# Edits to a minibinder against a BTB domain-containing protein

The target is a BTB domain-containing protein from Atheliaceae.

Target sequence: MSSPTSTTFDFPDTESTGGIPPSRTPSPAPTFNSRHYTRDDVAVFKVVNQLFRINRTLLDKETDMIPHGEDPIELTNIKPEDFEILLDYLTLGTRYDKKPFTVVDWASVITVSSIYGMQRVLNVACKSVMDQQKAFFDQQNPQSNGSCAGAGFDRATCGLYFLIREKGTVNHLGTY

Starting binder sequence: SKERDEFLEFVYAYLKIKKAFGFSKAERRKMALEGIKKTLRKFGAEELFNEEFKRRFEEHVEEV

A model of the two together, with the target as the first chain:
Amino acid sequence: MSSPTSTTFDFPDTESTGGIPPSRTPSPAPTFNSRHYTRDDVAVFKVVNQLFRINRTLLDKETDMIPHGEDPIELTNIKPEDFEILLDYLTLGTRYDKKPFTVVDWASVITVSSIYGMQRVLNVACKSVMDQQKAFFDQQNPQSNGSCAGAGFDRATCGLYFLIREKGTVNHLGTY
Amino acid sequence: SKERDEFLEFVYAYLKIKKAFGFSKAERRKMALEGIKKTLRKFGAEELFNEEFKRRFEEHVEEV
């Protein structure tokens, strides 16, 4: 650094530029994660008499049917209670209090997802209803094969059967 | 009873789902009643279909 040495700056550490031979590649530049590098797109939705301020990407990743416009964007034909449960599903996967969704909560998810064409969400919710229905009635009558009333499938499938079909129409939830 | 309460919860979800898919109140009520009676008959649990059950069912039809 001799003076220069001084230090450079260097120095010693360093050698910054002039002293480092680049015979090896430097560390690669970082990349954007394809799954978790989303833009913020905050919008305010009005559902009846309630306002929801959310990142609309939560909705837009599931459907193209959410209207655009100036805040507040009105969502018609749904109840705020049902929209709240849908948002809990999309953000937490559970109720806001962390308890598992009940069959009624899943019905709220079905209601909103069918209206807005959120097919992936609709399929998950319908399967969840069918699974909860089956589990409930299997527990109530595990010896159903031993009585004429219980032969075969569980109680829910005999009278309140939900038939889940693709494409988000009521025809996918059959009845008897 | 607890079993009746849980069954009525599934009935409520059924009615709500049928409403979501465009069935009228009269249609969903009829479909749900037929399903309830068939289910209770198949499992020999027709005693659950008493006046309190009917009252709560009609409340559910109106609430969805």

All structures and binding outcomes here are computed predictions, and none is measured.

Trial 1. The edit Y14K replaces a tyrosine in the binder's first helix that rests against target L160. In the prediction, it seems to hurt binding badly relative to the parent, the best design so far and here the starting sequence. The variant has no reliable placement on the target. A likely reason is that lysine removes a broad aromatic surface and brings a charge up to a nonpolar side chain.

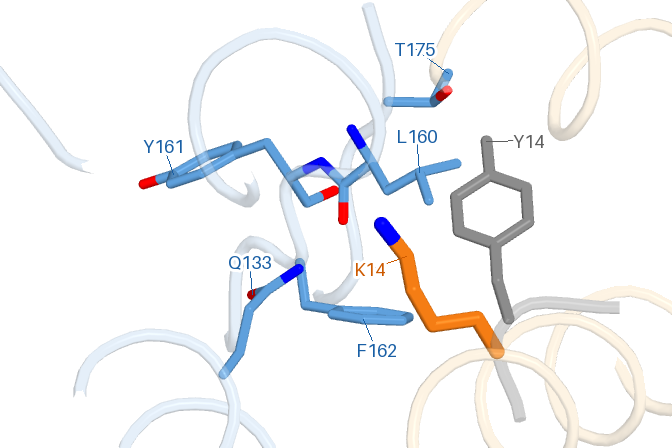
Y14K overlaid on the parent's pose, with the old side chain gray, the new one orange, and target residues including Q133, L160 and F162 blue. Throughout, dashed lines are the polar contacts of just the one model drawn; only those that persist from model to model count as bonds in the text.

Trial 2. I17Q changes a first-helix isoleucine that lies against target A107 and I110. Predicted affinity declines steeply from that of the parent. No well-defined complex emerges. Glutamine is of broadly similar size, so the probable cost is polarity: its amide needs hydrogen-bond partners that these two hydrocarbon side chains cannot supply.

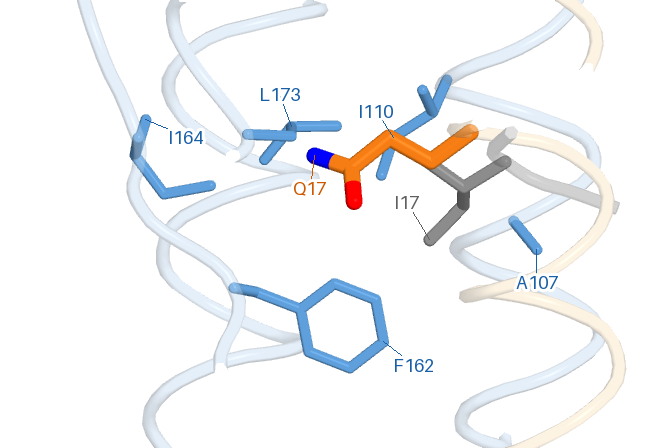
I17Q overlaid on the parent's pose, with target A107, I110 and F162.

Trial 3. K16Y removes a first-helix lysine that forms a salt bridge with target D82, touches A107 and S108, and sits near the like charge of target K79. The computed consequence for complex formation is a large loss. The binder can no longer be placed with confidence. Relief from repulsion apparently does not make up for the lost salt bridge, and the ring may also fit poorly where a flexible chain lay.

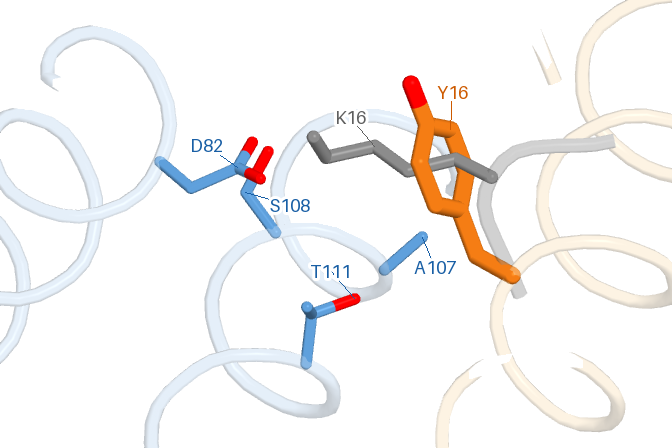
K16Y with target D82, A107, S108 and T111.

Trial 4. F43W enlarges an aromatic residue in the binder's second helix that contacts target N141. Against the parent, the advantage in predicted binding goes to the variant. W43 lies against target F137 and the pose shifts, so that binder A13 reaches target V104 and binder E63 gains a backbone hydrogen bond to target K79. The larger ring plausibly offers better aromatic packing, though the distant contacts may contribute too. F43W is carried forward.

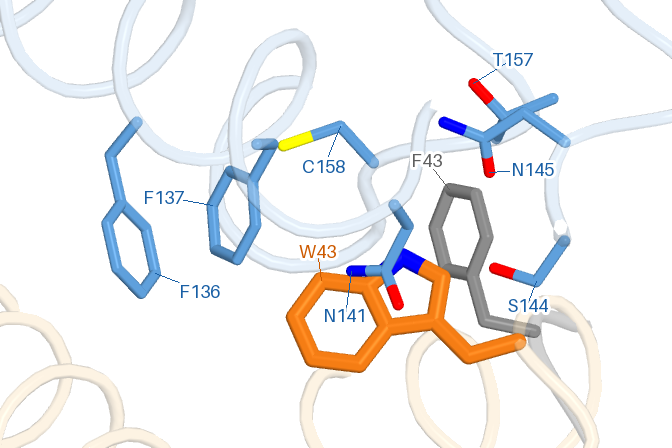
F43W among target residues including F136, F137 and N141.

Trial 5. W43L puts leucine in place of the new tryptophan, which touches target F137. The prediction places this variant far below the parent. It yields no dependable binding geometry. Since leucine is also nonpolar, the three residues tried here suggest that hydrophobicity alone is insufficient and that a broad, flat ring matters.

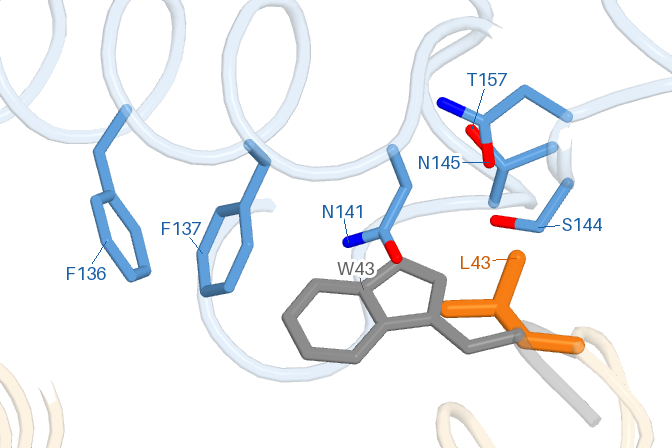
W43L overlaid on the parent's pose, with target F136, F137 and N141.

Trial 6. A20M and K42R are made together. Binder A20, in the first helix, touches target T111, while K42, in the second, only grazes target S147. This binder is predicted to bind far more weakly than the parent. M20 reaches target T111 and S114, and R42 finds no lasting partner. The binder shifts, separating its A13, Y14 and I17 from target V104, L163 and A107, respectively. Methionine may prop the helix away from the surface, but the two edits cannot be judged separately.

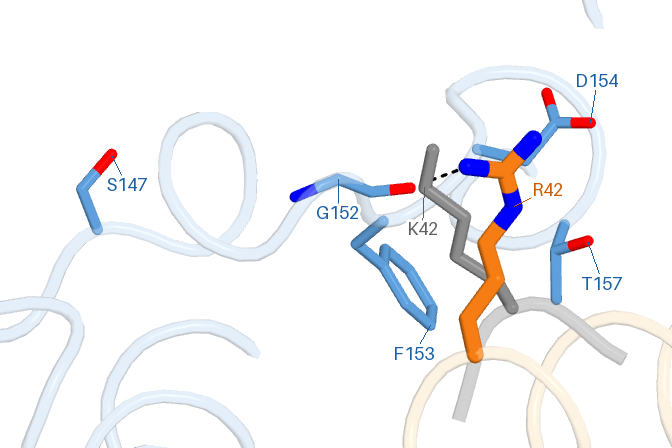
K42R with target residues including S147, F153 and D154.

Trial 7. E6A shortens a glutamate, early in the first helix, that leans on target F136. The edit seems to harm modelled binding severely. A6 still touches F136, but the pose moves, and binder Y14, I17 and E63 lose their respective contacts with target L163, V129 and K79. The local contact does not explain the loss; an acidic or polar side chain here may help set the binder's orientation.

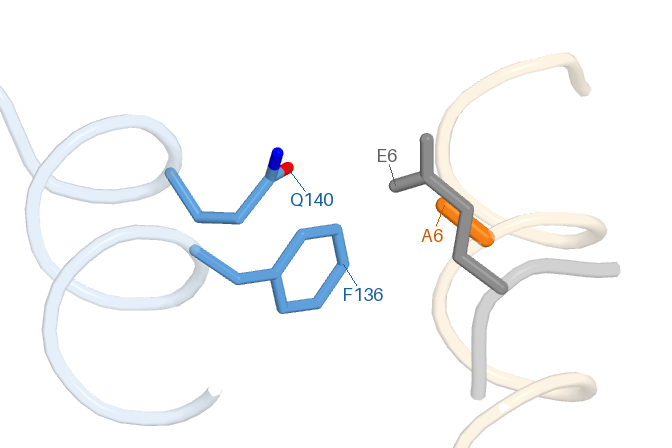
E6A with target F136 and Q140.

Trial 8. E9Q and K16D alter two charges on the first helix. Binder E9 lies against target V104, and K16 supplies the salt bridge to target D82. Expected affinity falls far below the parent's. No credible pose is found. Aspartate would set a negative charge beside D82, and trial 3 also points to a need for the lysine, although a contribution from E9Q cannot be excluded.

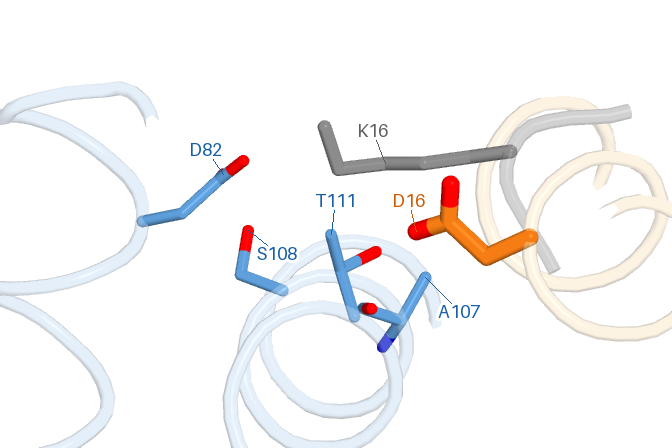
K16D overlaid on the parent's pose, with target D82, A107, S108 and T111.

Trial 9. A13I and F21L exchange nonpolar residues along the first helix, where A13 meets target V103 and V104, and F21 meets target I110. For complex formation, the predicted result is a heavy loss. The binder's position becomes uncertain. Isoleucine may crowd a close approach to the target, leucine may cover too little of the surface left by the ring, or both may apply.

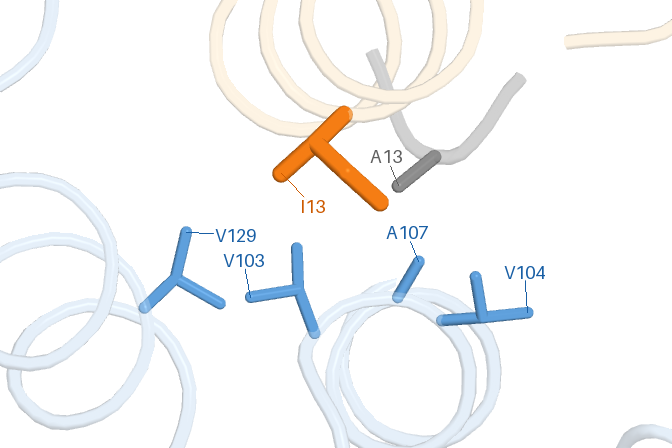
A13I with target V103, V104, A107 and V129.

Trial 10. F10Q and A20Y remove one ring from the first helix and add another. In the starting complex, binder F10 sits among target V103, Q132, Q133 and F136, and A20 touches target T111. The computed comparison strongly favors the parent. The variant settles into no convincing arrangement. Loss of a well-surrounded aromatic residue and crowding at position 20 are both plausible causes.

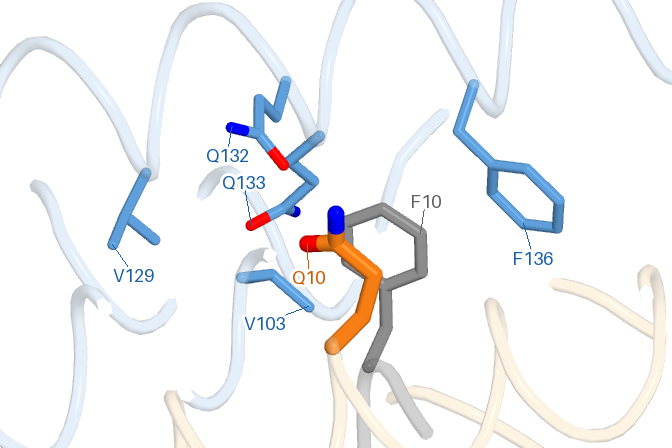
F10Q overlaid on the parent's pose, with target V103, Q132, Q133 and F136.

Trial 11. E6D and E27D each shorten an acidic side chain by one carbon. Binder E6 touches target F136, whereas E27, in the second helix, has no persistent contact with the target. Modelled binding places the pair above the parent. The pose shifts, yet D6 still meets F136 and D27 remains without a steady partner. These contacts do not account for the gain, and neither edit can take sole credit. Both join F43W in the new parent.

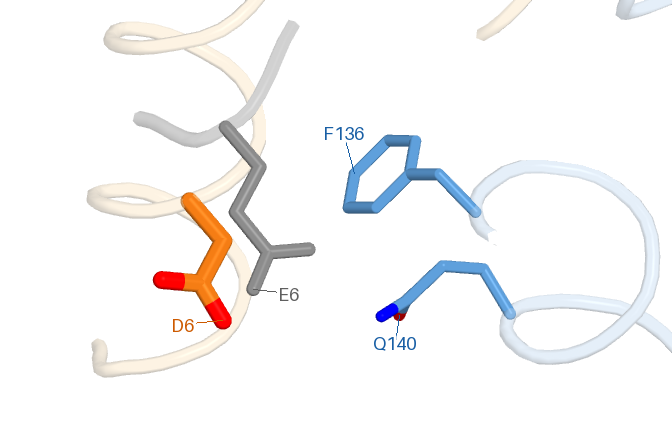
E6D with target F136 and Q140.

Trial 12. F21N and I36P affect different helices. Binder F21 now rests on target I110 and L160, while I36, in the second helix, just brushes target F153. The variant is expected to bind much more weakly than the parent. It has no trustworthy pose. Asparagine probably suits the nonpolar patch poorly, and proline, which lacks a backbone amide hydrogen, may disrupt the helix itself.

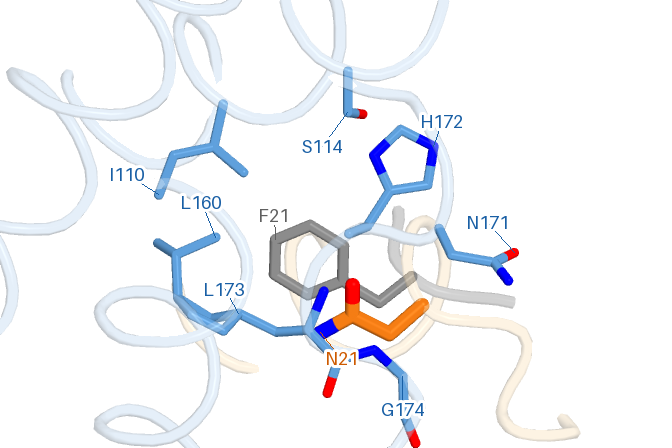
F21N overlaid on the parent's pose, with target residues including I110, S114 and L160.

Trial 13. F10T and Y12R replace two first-helix rings. In this parent, F10 nestles among target V103, Q133, F137 and F153, and Y12 covers target V104. Together the edits appear very damaging to predicted binding. No clear docking arrangement remains. As in trial 10, the result fits an anchoring role for F10, but neither trial changes that residue alone.

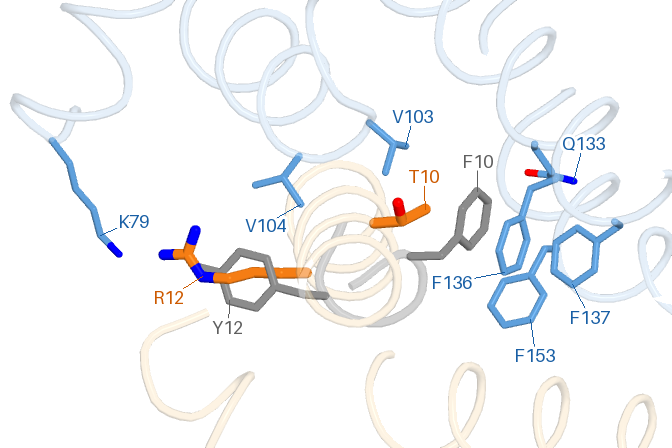
F10T and Y12R overlaid on the parent's pose, with target V103, V104, Q133, F137 and F153.

Trial 14. A13V and K18A enlarge one first-helix residue and trim another. Binder A13 touches target V103 and V104, and K18 scarcely reaches target A156. Computed affinity declines from that of the parent. V13 adds target A107 and L160 to its contacts, and A18 meets target L163. In the shifted pose, binder F21 and F23 gain contacts and K16 moves away from target K79, but binder I17 loses target A107 and V129. The new contacts may not repay the unseating of I17, whichever edit causes it.

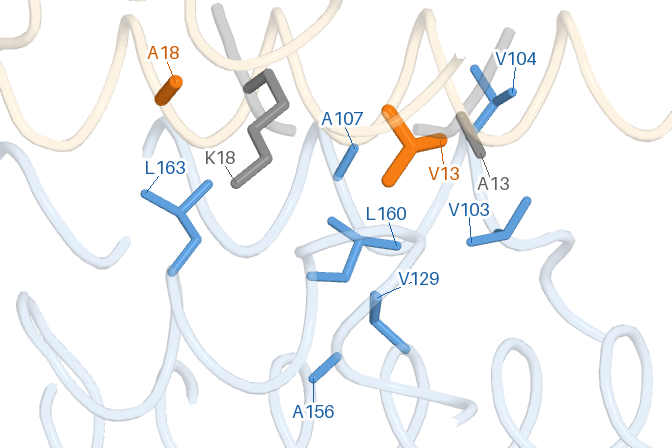
A13V and K18A with target residues including V103, V104, A107, A156 and L163.

Trial 15. E9M and K18M replace two charged first-helix residues with methionine. Binder E9 rests on target V104, while K18 makes only glancing contact with target A156. The pair makes no appreciable difference to predicted complex formation. M9 touches target V103 and M18 touches target L160. Binder Y14 gains packing and a hydrogen bond with target Q133, and binder F21 reaches target L163. The added contacts bring no evident benefit, so both positions may be tolerant, or the effects may cancel. The parent is retained.

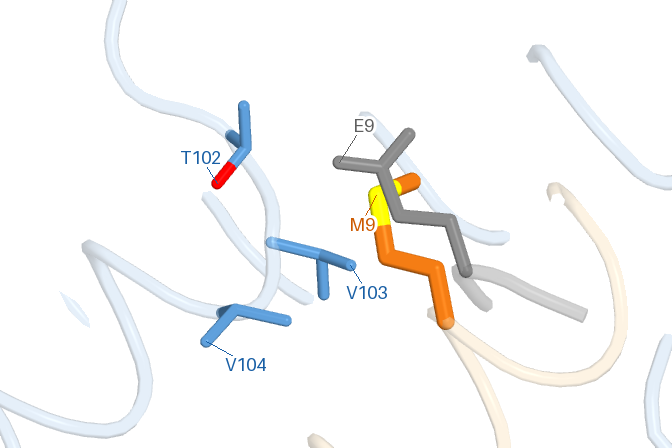
E9M with target T102, V103 and V104.

Trial 16. F21V shrinks the first-helix residue that spans target I110 and L160. In predicted binding, the parent holds a large advantage. The pose changes, and V21 contacts target L173 and Y176 instead. Valine is probably too short to bridge the original patch. This single edit supports a need for the large ring, consistent with the paired trials containing F21L and F21N.

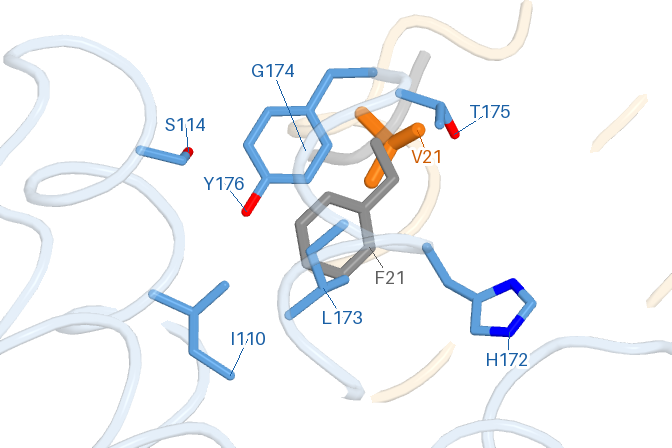
F21V with target residues including I110, L173 and Y176.

The best design overall comes from trial 11 and carries E6D, E27D and F43W. It is predicted to bind far better than the starting design, and its interface is modelled with confidence.

Final binder sequence: SKERDDFLEFVYAYLKIKKAFGFSKADRRKMALEGIKKTLRKWGAEELFNEEFKRRFEEHVEEV

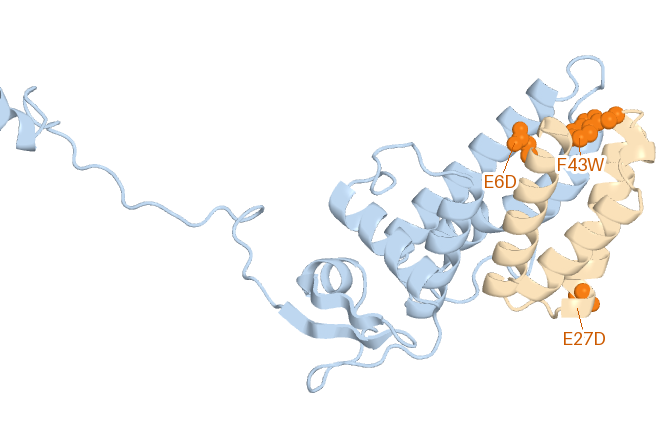
The whole final complex, with the target pale blue, the binder pale orange, and the side chains from E6D, E27D and F43W as orange spheres.

The predictions favor a binder whose first helix presents a largely nonpolar face to the target. Single edits support keeping aromatic Y14, which meets target F153 in the final complex, hydrophobic I17 against target A107, I110 and V129, and the large ring of F21 across target I110 and L160. They also support the positive charge of K16 opposite target D82. Paired edits suggest, less firmly, keeping aromatic F10 among target V103, Q133, F137 and F153, and small alanines at binder positions 13 and 20.

On the second helix, tryptophan is the preferred residue of those tried at position 43, where it finally lies against target F136, F137, Q140 and N141. Binder position 6, beside target F136, fares better with an acid than with alanine, although the gain with aspartate is seen only alongside E27D. Positions 9 and 18 accept methionine together without benefit. The predictions disfavor charge or polarity in the nonpolar face, smaller replacements for its rings, loss of the salt bridge and, more tentatively, bulk at the two alanines or proline within a helix.